Substitutions in a minibinder against bacterial oligoribonuclease

The target was a bacterial oligoribonuclease, an enzyme that breaks very short RNA fragments down to single nucleotides.

Target sequence: MGTNLTWVDLEMTGLNPDTMVILEIATVVTDANLNVIAEGPHLAINYPEEVLDRMEQWSRTHHQESGLLDRVRASKCNCAQAEQATLKFVASHFKKGESPLCGNSVWQDRRFLARHMPLLEDYLHYRIIDVSSIKELAKRWYPGFPPYQKKKEHLALNDIRESIEELKYFRKNIFIQS

The site combined helices and loops, with hydrophobic side chains set among charged and polar ones. The binder was a helical minibinder of 72 residues.

Starting sequence: MTEEEAQEIINYMKDKFTLEMLEEFDAHTDEEMWMRMGEILEDFIDDELFLDENEDELRKLSREFIREQLNQ

Here is the predicted structure of the unmutated complex.
Amino acid sequence: MGTNLTWVDLEMTGLNPDTMVILEIATVVTDANLNVIAEGPHLAINYPEEVLDRMEQWSRTHHQESGLLDRVRASKCNCAQAEQATLKFVASHFKKGESPLCGNSVWQDRRFLARHMPLLEDYLHYRIIDVSSIKELAKRWYPGFPPYQKKKEHLALNDIRESIEELKYFRKNIFIQS
Amino acid sequence: MTEEEAQEIINYMKDKFTLEMLEEFDAHTDEEMWMRMGEILEDFIDDELFLDENEDELRKLSREFIREQLNQ
């Protein structure tokens, strides 16, 4: 039974996985103590313009400002290829079902994986480690405890790093040390 | 949250959000709407403690703002 963890972050064209698509995927593996073991694929995914035209206006503004749309248009990687590259990386570190899916509000990422990258989604254990859940408990059980102040960077890999640092912050300050 | 703070947030939302964005936010569930608006308001407010302490009021303010802008 492994204790290492798979961290994933996605950028999408909107919130509804039935009508929207994944534009970027980043993956990181850590040990149980949250030390980074490996950084996996960090891929922008190309789509025809008619697919990108369906993007929610908020997402379009955000991804244009971050430069993601330029990377998406320049990318030669499609969604199936991004899935296969990510799955190869995850499978090099884990047996099927061995690692939970980790991230921040990662239940939303899992909805998109189930719809658009089902082989990768099925490879991960059904449980998640969602840093936002720990934040919610900290707010309720430790009122007045200062929240982690995130750096506002607009890249999926940086968001993973911030989520890992946020979980380290909670572990150091509110979990019992053993 | 004070009335002055609420008005500053309303003014920011008026400046930041297009009618098309508000129509999109209105079509989402309350939680999905907050995932978007909370992220945007976080950039403006830049104070995680204020955001955490006032989340319920901010959600209510945001939903009321959307409905006011879209309802004639």
């Amino acid at each position: 039974m492994g204790t290492n963890l798979t961290w994933v972050d996605l950028e999408m064209t909107g919130l509804n996985p039935d009508t929207m698509v994944i534009l970027e995927i980043a993956t990181v593996v850590t040990d149980a103590n949250l030390n980074v073991i490996a950084e996996g694929p960090h891929l922008a995914i190309n789509y025809p313009e008619e697919v990108l035209d369906r993007m929610e206006q908020w997402s379009r503004t955000h991804h244009q400002e971050s430069g993601l749309l330029d990377r998406v248009r320049a990318s030669k990687c499609n969604c199936a290829q991004a899935e296969q590259a990510t799955l190869k990386f995850v499978a090099s570190h884990f047996k099927k079902g061995e690692s939970p899916l980790c991230g921040n509000s990662v239940w939303q990422d899992r909805r998109f994986l189930a719809r658009h990258m089902p082989l990768l989604e099925d490879y991960l254990h059904y449980r998640i480690i969602d840093v936002s859940s720990i934040k919610e408990l900290a707010k309720r059980w430790y009122p007045g405890f200062p929240p982690y102040q995130k750096k506002k960077e607009h890249l999926a890999l940086n968001d993973i790093r911030e989520s890992i640092e946020e979980l380290k912050y909670f572990r150091k300050n509110i979990f019992i040390q053993s | 949250m004070t009335e002055e703070e609420a008005q500053e947030i309303i003014n920011y939302m008026k400046d930041k959000f297009t009618l098309e964005m508000l129509e999109e936010f209105d079509a989402h569930t309350d939680e999905e709407m907050w995932m978007r608006m909370g992220e945007i308001l976080e950039d403006f407010i830049d104070d995680e403690l204020f955001l955490d302490e006032n989340e319920d009021e901010l959600r209510k303010l945001s939903r009321e703002f959307i409905r006011e802008q879209l309802n004639q």

On the target, the site took in the loop residues L15 and E56, a helical stretch carrying Q57, W58, S59, T61, H62 and E65, and the helix residues Q108, K135 and K139. It also included a loop carrying F145, P147, Y148, Q149, K150 and K152.

All structures and changes in binding were computed, and none was measured. Each candidate was made from the best design so far and compared with it. At first this was the starting design, which could not be placed on the target with confidence.

When introduced into the binder's third helix, D43L had essentially no effect on predicted binding. The substitution exchanged a short acidic side chain for a hydrophobic one. Neither version had a reliable position on the target, so there were no contacts to compare. The starting design was kept.

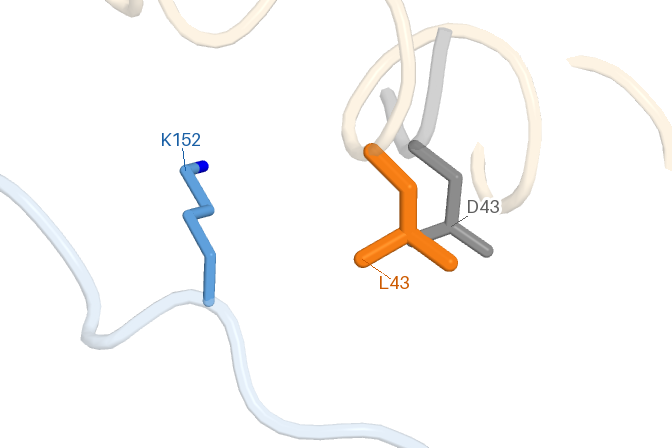
D43L near target K152, with the old side chain in gray, the new one in orange and the target in blue. Here and below, any dashes link polar atoms that lie close in one sampled model; only those that persist from model to model count as bonds in the text.

For M35R, also in the third helix, predicted binding was lower. A flexible, nonpolar methionine gave way to a positively charged arginine. The complex was uncertain both before and after, which left the cause of the decline open. The binder kept M35.

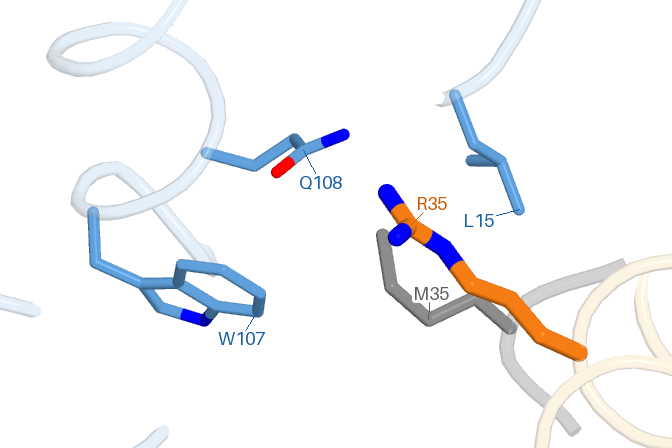
M35R with target residues L15, W107 and Q108.

The modelled interaction of the E42W candidate lost strength against the starting design. This substitution put a large aromatic ring on the third helix in place of a carboxylate. Tryptophan can bury a broad surface when it has a suitable partner, but no well-defined complex emerged, and the candidate was dropped.

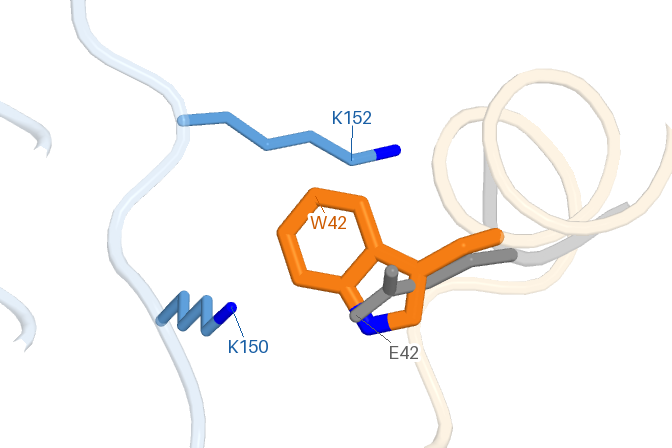
E42W with target residues K150 and K152.

Introducing R36K into the third helix impaired predicted binding. Lysine preserved the positive charge while replacing arginine's flat guanidinium group with a smaller amine. The binder's placement remained unresolved, so contacts could not explain why this conservative exchange did harm. It was not carried forward.

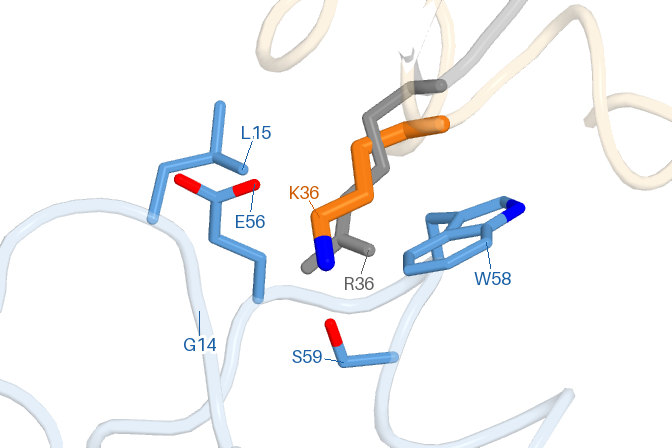
R36K with target residues G14, L15, E56, W58 and S59.

For E24Q, in the binder's second helix, computed binding was lower. Glutamine has nearly the shape of glutamate, but it is neutral and can donate hydrogen bonds. Without a trustworthy model of the complex, the loss could not be traced to any target residue. E24 stayed.

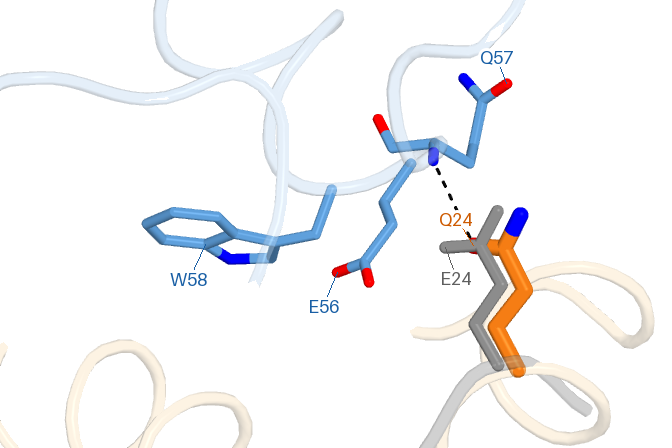
E24Q with target residues E56, Q57 and W58.

The M21S candidate made a weaker predicted interaction than the starting design. A long nonpolar side chain on the second helix became a small polar one that is generally less favorable in helices. Again there were no dependable contacts to interpret, and the starting design remained the best design so far.

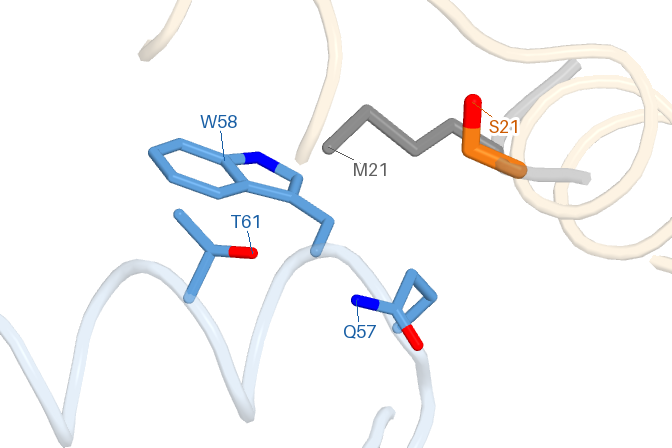
M21S with target residues Q57, W58 and T61.

When introduced into the third helix, R36E improved predicted binding. The binder now took up a defined position, in which E36 lay against target L15 and W58 and formed a hydrogen bond to W58. Glutamate plausibly suited this spot because its methylene groups can rest on nonpolar surface while its oxygens accept hydrogen bonds, a role that the side chains of arginine and lysine cannot fill. Simple charge matching did not explain the gain, since E36 sat close to the similarly charged target E56. The R36E candidate became the best design so far.

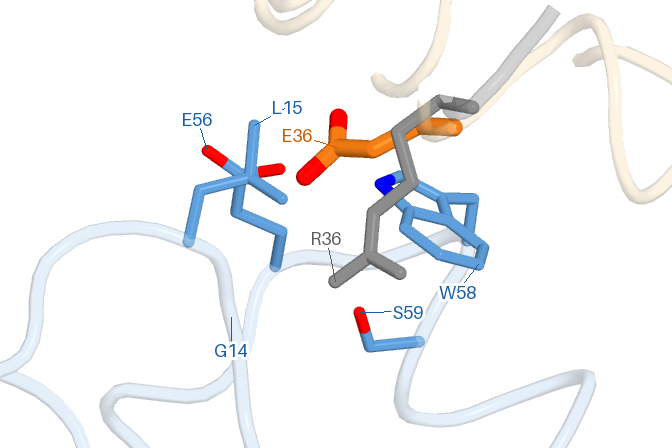
R36E with target residues G14, L15, E56, W58 and S59.

For M35V, made on this new background, predicted binding was lower. Binder M35 had reached from the third helix to both L15 and W107 of the target, whereas the shorter valine touched only L15. Together with the earlier decline for arginine, this suggested that the position needed a side chain that was both long and nonpolar. M35 was retained.

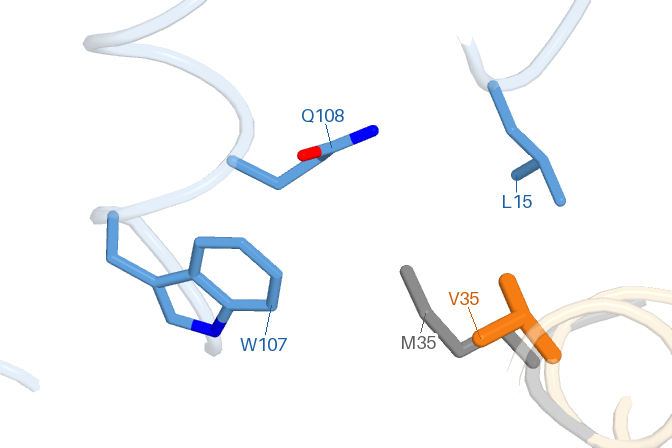
M35V with target residues L15, W107 and Q108.

The modelled interaction of the candidate combining K16L and D46P lost a great deal of strength against the best design so far. K16, in the binder's first helix, had formed a salt bridge with target E65, and D46, in a binder loop, had hydrogen-bonded to target Q149. After the substitutions, the binder could no longer be placed reliably. Leucine cannot form a salt bridge, and proline lacks a polar side chain and restricts the backbone, so either or both could have been responsible. Neither was kept.

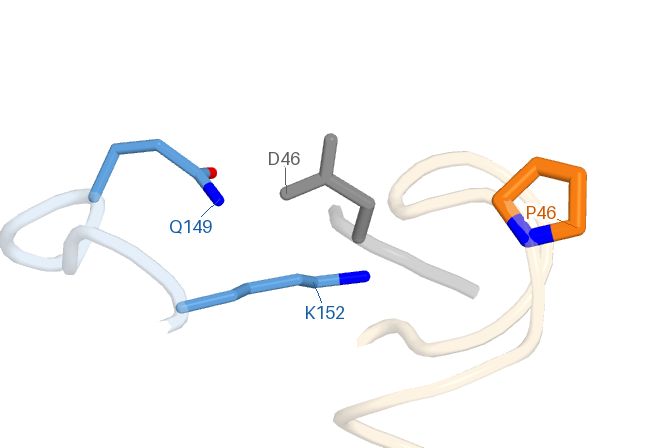
D46P with target residues Q149 and K152, the variant superimposed on the earlier design's pose.

Introduced together, I40S and D52Q greatly improved predicted binding. In the third helix, I40 had rested against target W58, and S40 hydrogen-bonded to it instead. In the fourth helix, D52 had formed a salt bridge with target K135 and touched P147. Q52 gave up that bridge and lay against target K139 and P147.

Contacts also appeared elsewhere. Binder F17 and E39 closed in on target W58, and E39 gained a hydrogen bond to target H62. The smaller serine may have let the binder settle more closely around the tryptophan, but neither substitution was tried alone, so the credit could not be divided. Both were carried forward alongside R36E.

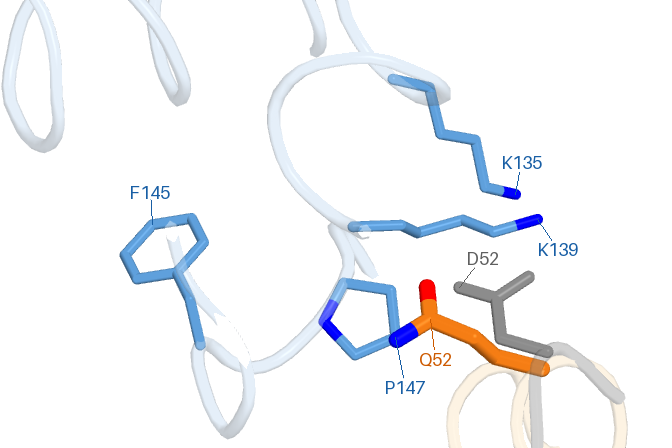
D52Q with target residues K135, K139, F145 and P147.

For E24K, computed binding was far lower. Binder E24 had lain against target E56 and Q57 and hydrogen-bonded to the backbone of Q57 and W58. With the acidic E56 so close, a positive charge might have looked attractive, yet the lysine candidate had no dependable position on the target. Backbone NH groups at the start of a helix are good partners for a carboxylate, and those bonds probably outweighed the repulsion. That reading also fit the earlier decline with neutral glutamine. E24 was kept.

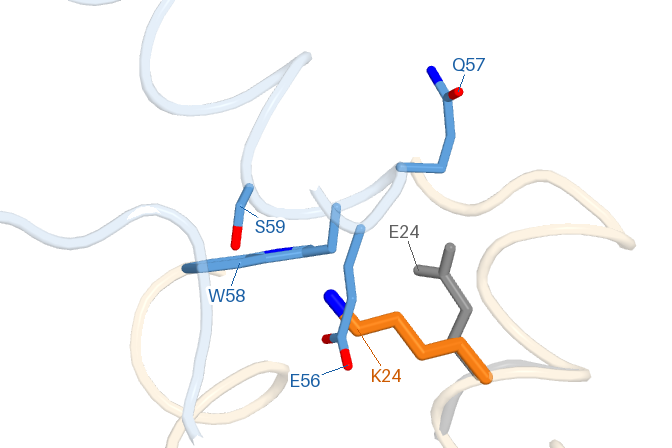
E24K with target residues E56, Q57, W58 and S59, the variant superimposed on the earlier design's pose.

The D46E candidate made a much weaker predicted interaction than the best design so far. Binder D46 had hydrogen-bonded to target Q149, and with glutamate the whole complex became uncertain. The charge was unchanged and the side chain only a methylene longer, which suggested that this loop depended on aspartate's exact geometry. The earlier candidate containing D46P was consistent with that idea, although it had carried another substitution too. D46 stayed.

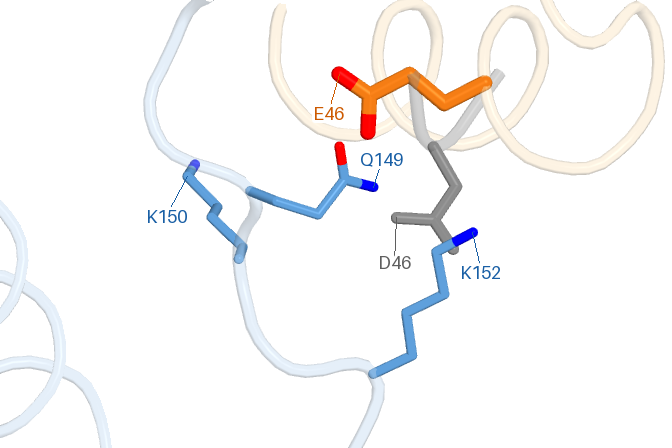
D46E with target residues Q149, K150 and K152.

Placing D43E in the third helix improved predicted binding. D43 had touched target H154 and hydrogen-bonded to it. E43 instead made a backbone hydrogen bond to target K152, and binder E36 gained a backbone hydrogen bond to target W58. Because the new bonds involved backbone, the benefit may have come from a small shift in how the helix sat. Leucine had made no clear difference here, but in a binder that lacked a defined position, so the two results were hard to compare. This candidate became the best design so far.

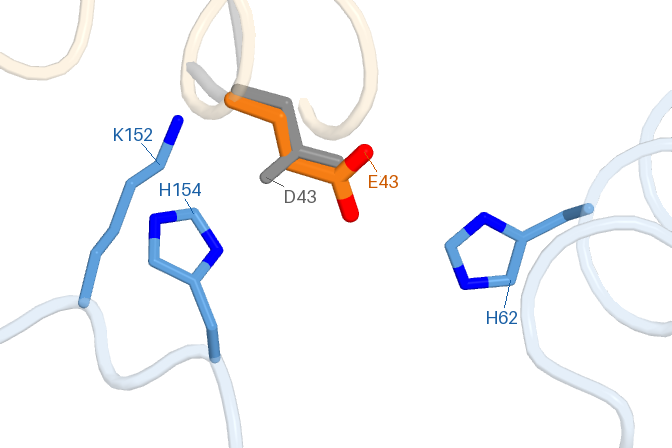
D43E with target residues H62, K152 and H154.

For H28F, in the loop between the binder's second and third helices, predicted binding was far lower. H28 had leaned on target L15 while hydrogen-bonding to target E56, and with phenylalanine no reliable complex was obtained. Phenylalanine still offered an aromatic ring but lacked histidine's nitrogens, so losing the polar link to E56 was a likely cause. H28 was retained.

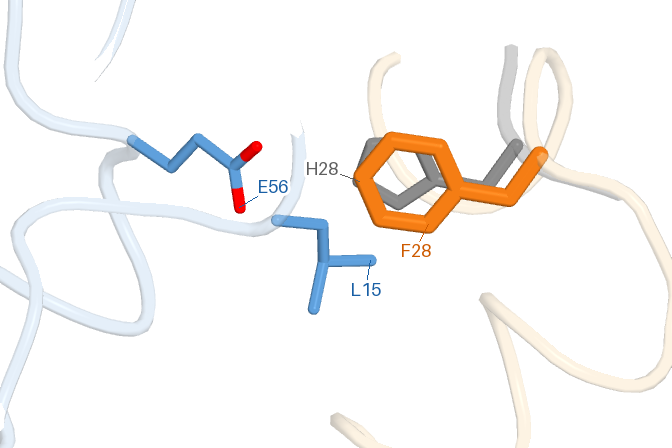
H28F with target residues L15 and E56.

The modelled interaction of the K16H candidate lost much of its strength against the best design so far. K16 had reached from the first helix to form a salt bridge with target E65, whereas H16 made no lasting contact with the target. The backbone hydrogen bond between binder E36 and target W58 disappeared as well. Histidine is shorter than lysine and mostly uncharged at neutral pH, so it probably could not maintain a bridge that helped seat the binder. Leucine in the earlier paired candidate would have had the same shortcoming. K16 was kept.

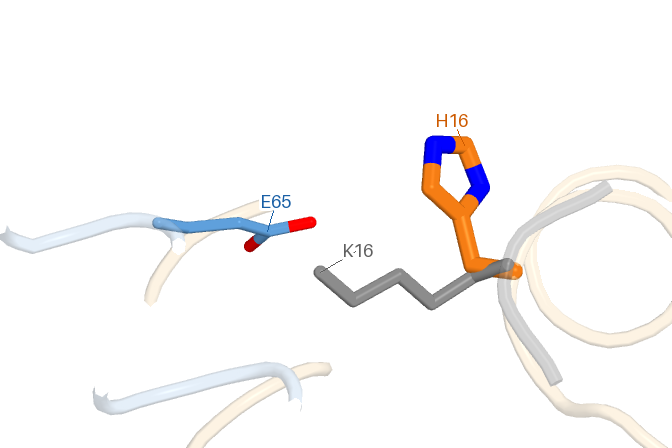
K16H with target residue E65.

The best design overall carried R36E, I40S, D43E and D52Q. Its predicted binding was far better than that of the starting design, and its interface was modelled with confidence.

Final sequence: MTEEEAQEIINYMKDKFTLEMLEEFDAHTDEEMWMEMGESLEEFIDDELFLQENEDELRKLSREFIREQLNQ

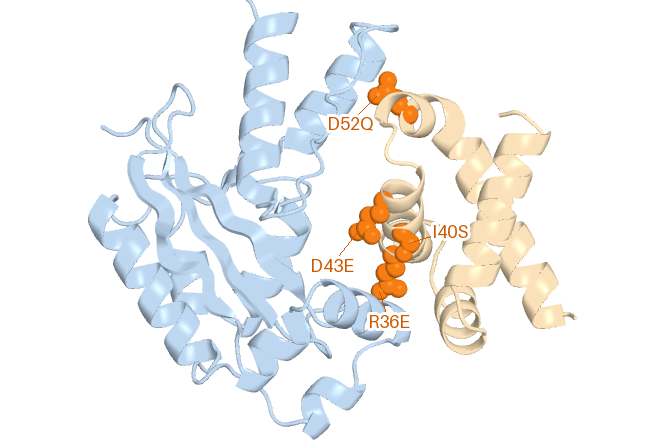
The whole final complex, with the target in pale blue, the binder in pale orange and the side chains that differ from the start as orange spheres.

The predictions favored a binder that surrounded target W58 with both nonpolar and polar partners. Binder F17, M21, F25, E36 and E39 lay against that residue, while S40 and E36 supplied hydrogen bonds. Glutamate was preferred to either arginine or lysine at position 36, and methionine to serine at 21. Target L15 was covered by binder H28, E32, M35 and E36. Here the results pointed to a long nonpolar side chain at 35 and a ring able to hydrogen-bond at 28.

Around this center, the predictions favored polar side chains of the right charge and reach: lysine at binder position 16 for target E65, glutamate at 24 for the backbone of target Q57, aspartate at 46 for target Q149, and glutamate at 43 near target K152. The fourth helix extended the interface, with binder E48, L49 and Q52 resting on target P147 and E48 forming a salt bridge with target K135. S40 and Q52 were supported only as a pair, and the roles of unvaried positions such as 17, 25, 39 and 48 were inferred from the model alone.

The predictions argued against removing the lysine at 16, shortening the methionine at 21 or 35, putting a charge at 35, neutralizing or reversing the charge at 24, and making the ring at 28 nonpolar. They also argued against choosing residues by neighboring charge or apparent similarity alone. Glutamates at binder positions 24 and 36 were favored despite the nearby target E56, and the same exchange of aspartate for glutamate that raised predicted binding at 43 lowered it sharply at 46.